A leucine near the N-terminus of the target, a HIT domain-containing protein, marked the site for this 90-residue minibinder. It sat on a helix, in a hydrophobic patch bordered by loops carrying both polar and nonpolar side chains. All structures and effects on binding described here came from computation, not experiment.

Target sequence: MTLFSKIVAGEIPSYRCAENEEFYAFLDISPLSQGHTLVIPKREEDYFFDLTDEELSRMMVFTKRVARAIKTAFPCLKVGMAVLGLEVNHAHIHLVPMKTEGDMDFRKEKLQLSAEEMQQTAHKILTTFEAEK

Starting binder: MFAQLEAQVDALIEYSRKAIREYYRAKRALRSGGGSRAELRREVEDFEQLFREFLHYMERYLRQAKADGDTEMTARIAAEIDQLRAALRD

The two are predicted to dock like this:
Amino acid sequence: MTLFSKIVAGEIPSYRCAENEEFYAFLDISPLSQGHTLVIPKREEDYFFDLTDEELSRMMVFTKRVARAIKTAFPCLKVGMAVLGLEVNHAHIHLVPMKTEGDMDFRKEKLQLSAEEMQQTAHKILTTFEAEK
Amino acid sequence: MFAQLEAQVDALIEYSRKAIREYYRAKRALRSGGGSRAELRREVEDFEQLFREFLHYMERYLRQAKADGDTEMTARIAAEIDQLRAALRD
């Protein structure tokens, strides 16, 4: 049982950005930049590369749609993507709005956004995601 | 403004406290020789990993509460961090 499984179940609230039957996207609470989003499978799996080929394919299509929503909602040059996974034992993809490569430096000091800013950020991504096909 | 953060922190603290209680139950069972030792050791290790995940999230919520100027929430989160760290030392 992982902390992200509790978030998917709704037992721990999150700043939801997107969702379908298999995948869930929500804001990282310590973002590298505004709009920093995590994409996770709802099925509990620790190691990202132990996901099946079919799951990875569907996950990547979902991730692309989330990244497009982020880029539309928050102007940036590109949305960066990374898989790390050492802090939480639930497979997840980081999507980070970038203006420079330094925006993807996971060792840097994180942004400190208020709860209101986080809620507004997630709402903007979600409404953009839902407006896309 | 603070209602969303409070709900998130309340849920995490409630779950943390429940997990700590079950952790100590499993540790007591190991010391007393109750049940399957292999299953109990795995359960204890799973809780220890979960506590490290809780600490990661609690530290993030602590920064959020400080940024919001919510001193009461800051104190609540700090107290739970202390409980989690104490459990990992035992």
């Amino acid at each position: 049982m992982t902390l992200f499984s509790k978030i998917v179940a709704g037992e721990i609230p999150s700043y939801r950005c997107a969702e379908n039957e298999e995948f869930y996207a929500f804001l990282d609470i310590s973002p590298l930049s505004q709009g920093h989003t995590l994409v996770i499978p709802k099925r509990e799996e620790d190691y990202f590369f132990d996901l099946t080929d079919e799951e990875l394919s569907r996950m990547m299509v979902f991730t692309k749609r989330v990244a497009r929503a982020i880029k539309t909602a928050f102007p940036c040059l590109k949305v960066g993507m990374a898989v790390l996974g050492l802090e939480v034992n639930h497979a997840h993809i980081h999507l980070v709005p970038m203006k420079t490569e330094g925006d993807m430096d996971f060792r840097k000091e994180k942004l400190q956004l208020s709860a209101e800013e986080m809620q507004q950020t997630a709402h903007k991504i979600l409404t953009t995601f839902e407006a896309e096909k | 403004m603070f209602a969303q953060l409070e709900a998130q922190v309340d849920a995490l603290i409630e779950y943390s406290r429940k997990a700590i209680r079950e952790y100590y139950r499993a540790k007591r069972a190991l010391r007393s020789g109750g049940g399957s030792r292999a299953e109990l050791r795995r359960e204890v290790e799973d809780f220890e990993q979960l506590f490290r995940e809780f600490l990661h999230y609690m530290e993030r919520y602590l920064r959020q509460a400080k940024a919001d100027g919510d001193t009461e929430m800051t104190a609540r989160i700090a107290a739970e961090i202390d409980q989690l760290r104490a459990a990992l030392r035992d």

The binder's second helix crossed that leucine, Leu3, and reached target Ile29 and Asn89, while its first helix ran past target Ile12, Pro13 and Tyr15. Each step changed the parent, meaning the best binder design up to that point.

## Step 1: Position 57

Tyrosine 57, on the second helix, was changed to isoleucine. Its ring had rested against target Leu3, Phe4, Ile7 and Ile29. The change was predicted to be very harmful, and the parent was kept. The variant could not be placed reliably on the target, possibly because a short, branched side chain could not span the patch as the ring had.

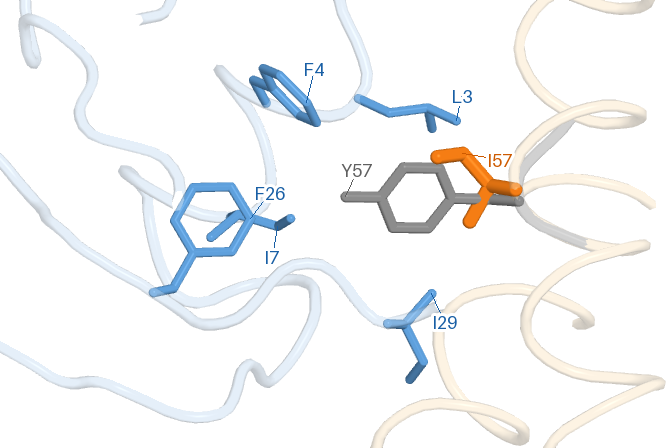
Tyrosine 57 (gray) to isoleucine (orange), with target Leu3, Phe4, Ile7, Phe26 and Ile29 in blue. Only one of the repeated predictions is pictured each time, with dashes for its possible hydrogen bonds; the text follows the consensus of the predictions, so the two can differ.

## Step 2: Positions 12, 61, 67 and 68

This step changed leucine 12 to aspartate, tyrosine 61 to threonine, alanine 67 to arginine and aspartate 68 to glutamate. The old residues had touched target Ile12, Ile29, Gln112 (faintly) and Ser114, respectively. The set was predicted to be severely harmful and was dropped. No dependable complex emerged. Putting polar groups beside the target's isoleucines was a plausible cause, but no single change could be blamed.

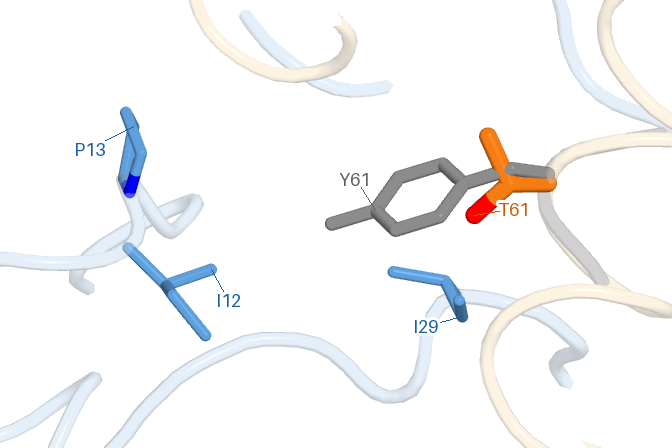
Tyrosine 61 to threonine, overlaid on the parent's pose, with target Ile12, Pro13 and Ile29.

## Step 3: Position 15

On the first helix, tyrosine 15, which lay against target Lys6 and Ile12, was changed to valine. This was predicted to be helpful, and the variant became the parent. Val15 kept those neighbours and also met target Glu11, suggesting that a compact side chain fitted this edge of the site more easily.

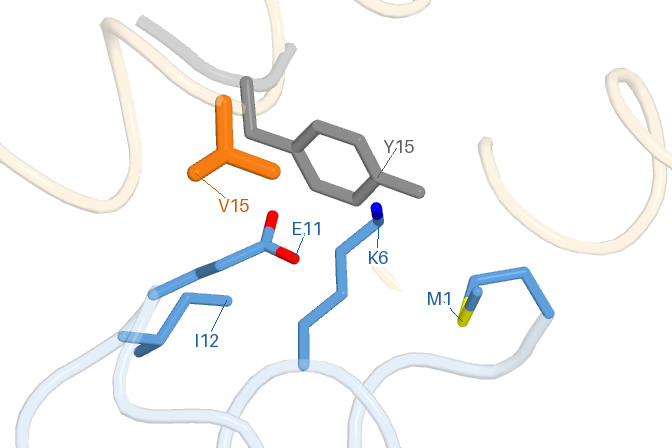
Tyrosine 15 to valine, with target Met1, Lys6, Glu11 and Ile12.

## Step 4: Positions 6 and 49

Glutamate 6, which had no lasting partner on the target, was changed to arginine, and glutamine 49, which leaned on target Asn89, to lysine. The pair was predicted to be harmless but no better, so the parent stayed. Lys49 only grazed Asn89, while binder Glu53 gained a hydrogen bond to it and binder His56 met target Glu87. Lost first-helix contacts with target Glu11, Ile12 and Tyr15 may have offset these gains.

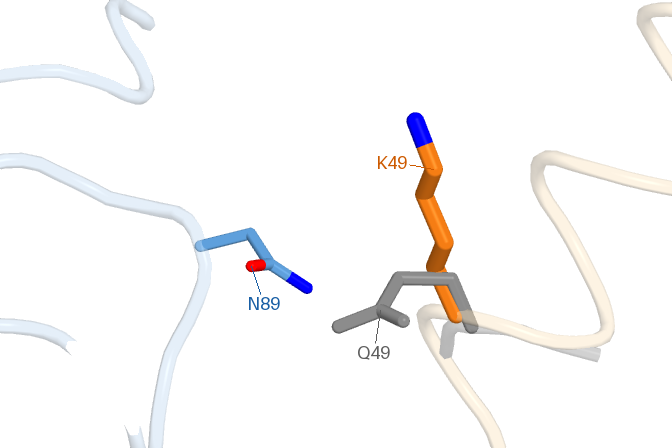
Glutamine 49 to lysine, beside target Asn89.

## Step 5: Positions 50, 57 and 61

The second helix took changes of leucine 50 to glutamate, tyrosine 57 to phenylalanine and tyrosine 61 to alanine. Leu50 had covered target Met1 and Thr2, Tyr57 target Leu3, Ile7 and Ile29, and Tyr61 target Ile29. Predicted to be very harmful, the combination was discarded. Its position on the target was uncertain. Losing nonpolar surface along the helix probably mattered, though the individual effects could not be separated.

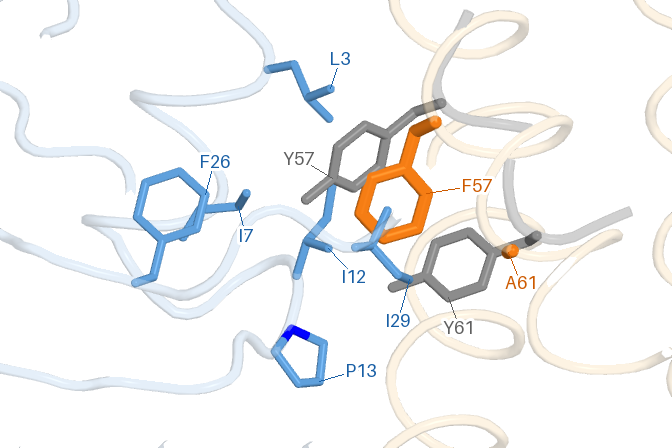
Tyrosine 57 to phenylalanine and tyrosine 61 to alanine, with target Leu3, Ile7, Ile12, Pro13, Phe26 and Ile29.

## Step 6: Positions 4 and 49

Glutamine 4, which brushed target Gln119, was changed to phenylalanine, and glutamine 49, against target Asn89, to arginine. The predicted effect was neutral, and neither change was kept. Phe4 settled against Gln119, while Arg49 drew back from Asn89. Binder Glu53 and His56 gained hydrogen bonds to target Asn89 and Glu87, respectively, without evident benefit.

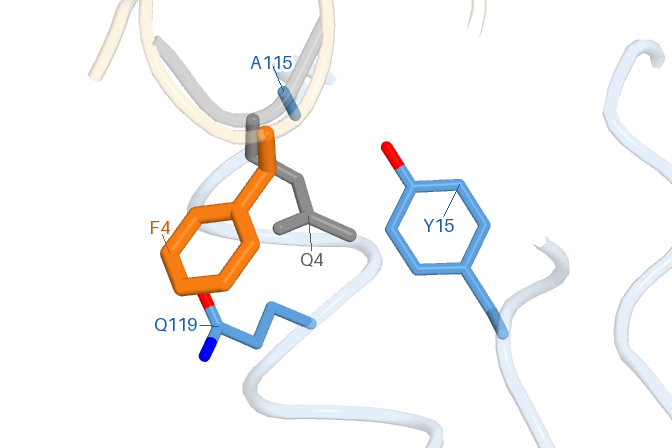
Glutamine 4 to phenylalanine, with target Tyr15, Ala115 and Gln119.

## Step 7: Position 50

Leucine 50, lying over target Met1 and Thr2, was changed to serine. This was predicted to be harmful, and the leucine stayed. Ser50 scarcely reached Met1, and the first helix lost contacts with target Glu11 and Ile12. Those first-helix losses had been tolerated in step 4, so uncovering the target's N-terminus seemed the likelier cause.

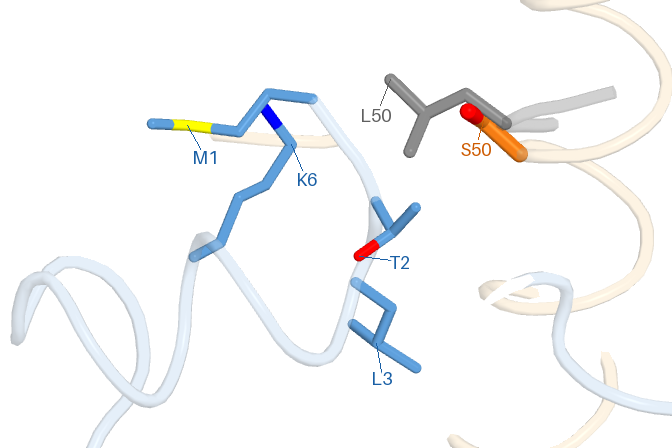
Leucine 50 to serine, with target Met1, Thr2, Leu3 and Lys6.

## Step 8: Position 57

Tyrosine 57, in contact with target Leu3, Ile7 and Ile29, was changed to tryptophan. The larger ring was predicted to be harmless, though it did not displace the parent. Trp57 kept those contacts and added target Phe4 and Phe26, while binder His56 hydrogen-bonded to target Glu87. The patch apparently had room for a bigger aromatic group but offered no reward for it.

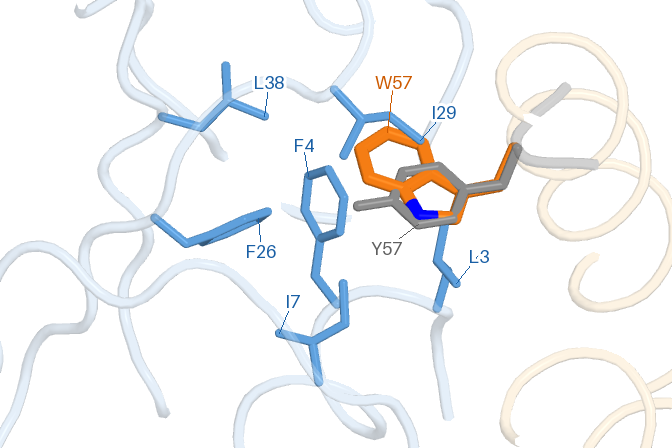
Tyrosine 57 to tryptophan, with target Leu3, Phe4, Ile7, Phe26, Ile29 and Leu38.

## Step 9: Positions 5, 11 and 67

This step changed leucine 5 to valine, alanine 11 to valine and alanine 67 to leucine. Ala11 had sat against target Pro13, while Leu5 and Ala67 had skimmed target Ala115 and Gln112, respectively. Together the changes were predicted to be harmful and were set aside. Each new side chain rested on its predecessor's partner, so the contacts did not explain the result. Valine's low helix propensity might have contributed.

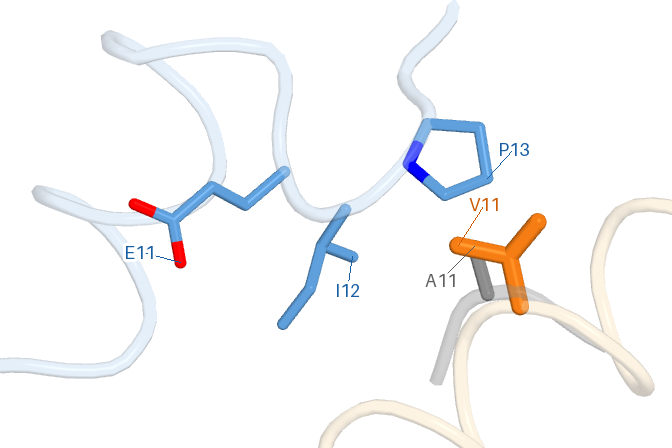
Alanine 11 to valine, with target Glu11, Ile12 and Pro13.

## Step 10: Position 63

Arginine 63, in glancing contact with target Ser30 and Gln112 from the second helix, was changed to threonine. The swap was predicted to be neutral, leaving the parent in place. Thr63 lay against Gln112, and binder His56 met target Glu87. The long, charged side chain seemed dispensable here.

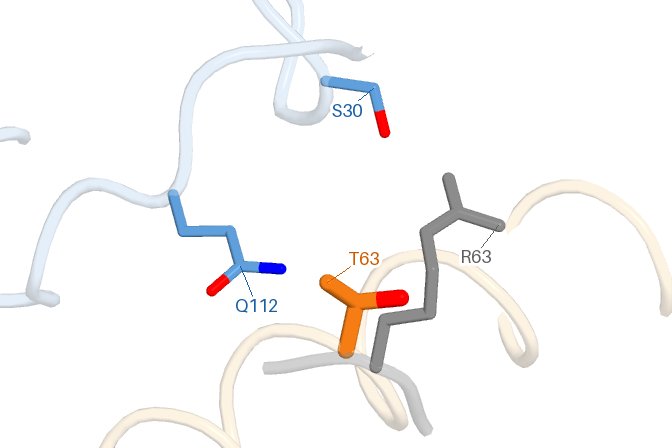
Arginine 63 to threonine, with target Ser30 and Gln112.

## Step 11: Position 1

At the binder's N-terminus, methionine 1, which made no persistent contact in this parent, was changed to lysine. It was predicted to be harmless, with no gain to carry forward. Lys1 came near target Arg16, but a mobile chain end could probably accommodate the like charges.

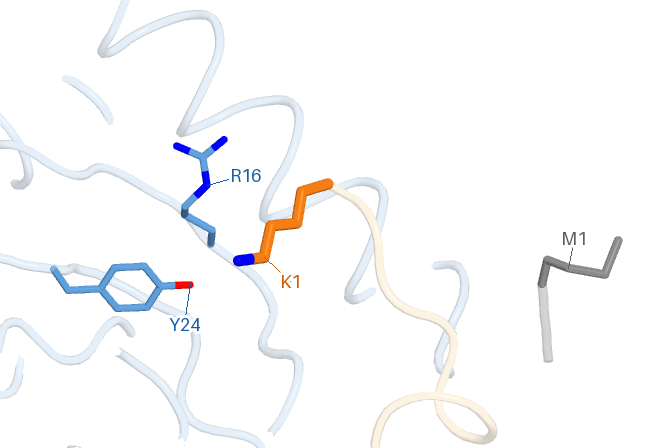
Methionine 1 to lysine, with the parent overlaid on the new pose, near target Arg16 and Tyr24.

## Step 12: Position 60

Arginine 60, on the second helix, was changed to isoleucine. It had formed salt bridges with target Asp28 and Glu87 and lain across target Ile29 and Ser30. The change was predicted to be helpful and was adopted. Ile60 gave up the salt bridges but stayed on Ile29 and Ser30. Binder Gln4 also met target Ala115, and binder His56 hydrogen-bonded to Glu87. Salt bridges often barely repay the cost of shedding water, so a nonpolar neighbour may have suited Ile29 better.

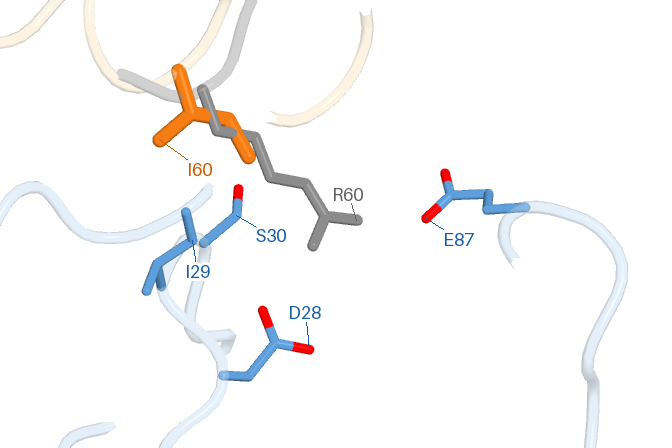
Arginine 60 to isoleucine, with target Asp28, Ile29, Ser30 and Glu87.

## Step 13: Positions 4 and 56

Glutamine 4, now against target Tyr15 and Ala115, was changed to phenylalanine, and histidine 56, hydrogen-bonded to target Glu87, to tyrosine. Predicted to be helpful, the pair entered the parent. Phe4 lay among target Pro13, Tyr15 and Gln119, and Tyr56 covered target Glu87 and Val88, although binder Val15 left target Ile12. Broader aromatic contact was a likely reason. Phe4 had been part of a neutral pair in step 6, so the gain could have come from Tyr56, from Phe4 in its new setting, or from both.

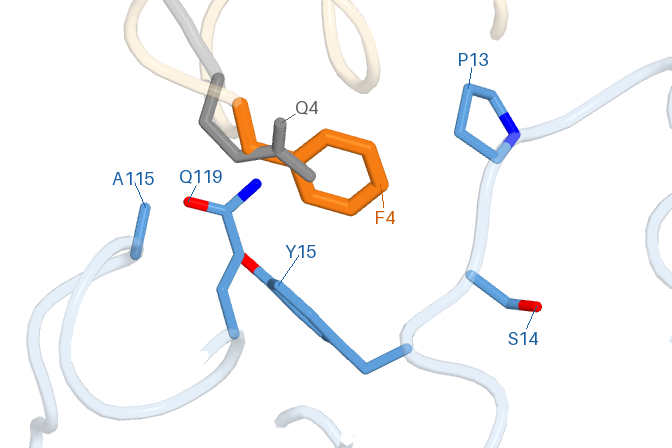
Glutamine 4 to phenylalanine, with target Pro13, Ser14, Tyr15, Ala115 and Gln119.

## Step 14: Positions 46, 47, 49 and 64

The changes, all on the second helix, were aspartate 46 to arginine, phenylalanine 47 to tyrosine, glutamine 49 to lysine and glutamine 64 to asparagine. Phe47 and, marginally, Asp46 had touched target Met1. Gln49 had met target Asn89, and Gln64 had hydrogen-bonded to the backbone of target Ile29. The set was predicted to be helpful and was retained. Arg46 and Tyr47 matched the old contacts, Lys49 only brushed Asn89, and Asn64 skimmed target Ile29 and Gln112. Binder Glu53 gained a hydrogen bond to Asn89, but neutral variants had shown that too, leaving the gain unexplained.

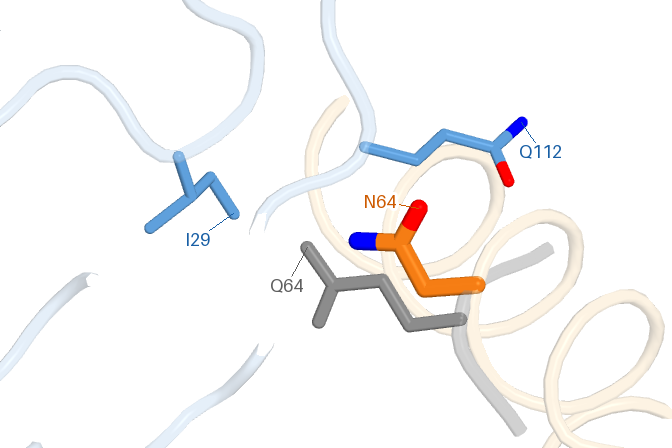
Glutamine 64 to asparagine, with target Ile29 and Gln112.

## Step 15: Positions 1, 25 and 90

This step changed methionine 1 to glycine, arginine 25 to glutamate and aspartate 90 to serine. The methionine had by now come to rest on target Glu116 and Gln119, while the others had no regular target partners. These changes were predicted to be helpful and were carried forward. Gly1 made a backbone hydrogen bond to Gln119, and binder Asn64 and Asp68 formed hydrogen bonds with target Gln112. That end of the interface may have seated better, though no change was tested alone.

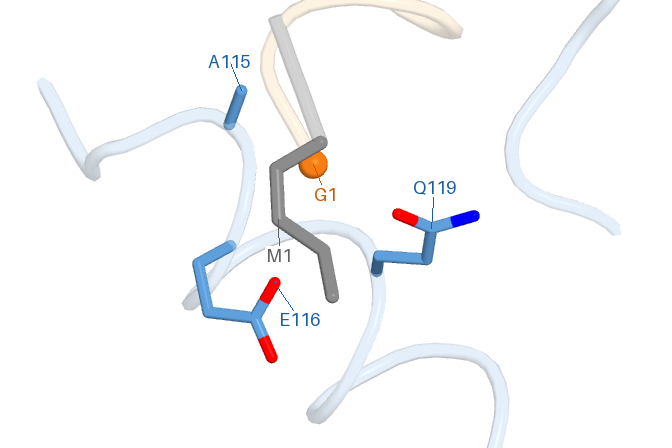
Methionine 1 to glycine, with target Ala115, Glu116 and Gln119.

## Step 16: Position 57

Tyrosine 57, still against target Leu3, Ile7 and Ile29, was changed to methionine. This was predicted to be very harmful, and the tyrosine stayed. Met57 reached Leu3 and Ile29 but not Ile7, and binder Gly1 lost its hydrogen bond to target Gln119. A slim, flexible chain was apparently a poor substitute for a broad ring.

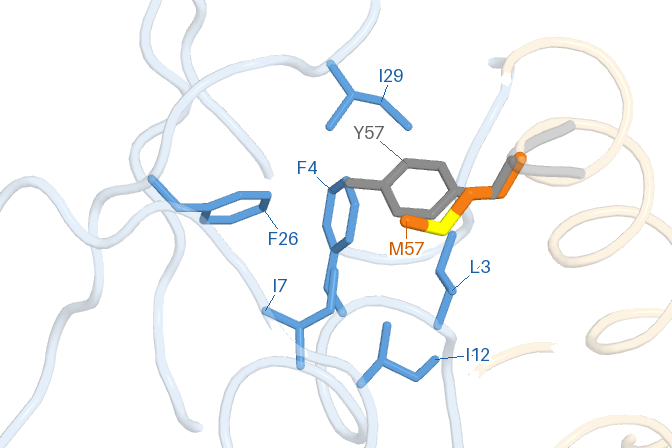
Tyrosine 57 to methionine, with target Leu3, Phe4, Ile7, Ile12, Phe26 and Ile29.

## The resulting design

The best design came from step 15 and combined the changes of steps 3, 12, 13, 14 and 15. It was predicted to bind far better than the starting design, with a confidently modelled interface.

Final binder: GFAFLEAQVDALIEVSRKAIREYYEAKRALRSGGGSRAELRREVERYEKLFREFLYYMEIYLRNAKADGDTEMTARIAAEIDQLRAALRS

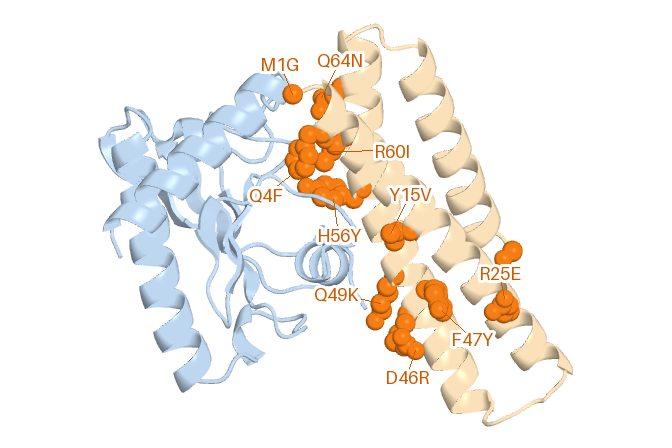
The final complex, with the target in pale blue, the binder in pale orange and side chains that differ from the start as orange spheres.

The predictions favored a large aromatic residue at binder position 57, over target Leu3, Ile7 and Ile29. Tyrosine and tryptophan served about equally, while phenylalanine was never tried alone. They also favored leucine at 50 over the target's N-terminus, isoleucine rather than arginine at 60 beside target Ile29, and a compact valine at 15. Aromatic residues at 4 and 56 were supported only as a pair. Among polar contacts, binder Glu53 held the backbone of target Leu3 and Asn89 in both the starting and final models, though it was never varied.

The predictions argued against isoleucine or methionine at binder position 57 and a small polar residue at 50. Less directly, they warned against combinations that put acidic residues at 12 or 50 while shrinking Tyr61. Overall, they favored keeping the target's hydrophobic patch covered with well-fitting nonpolar side chains, with hydrogen bonds around its rim.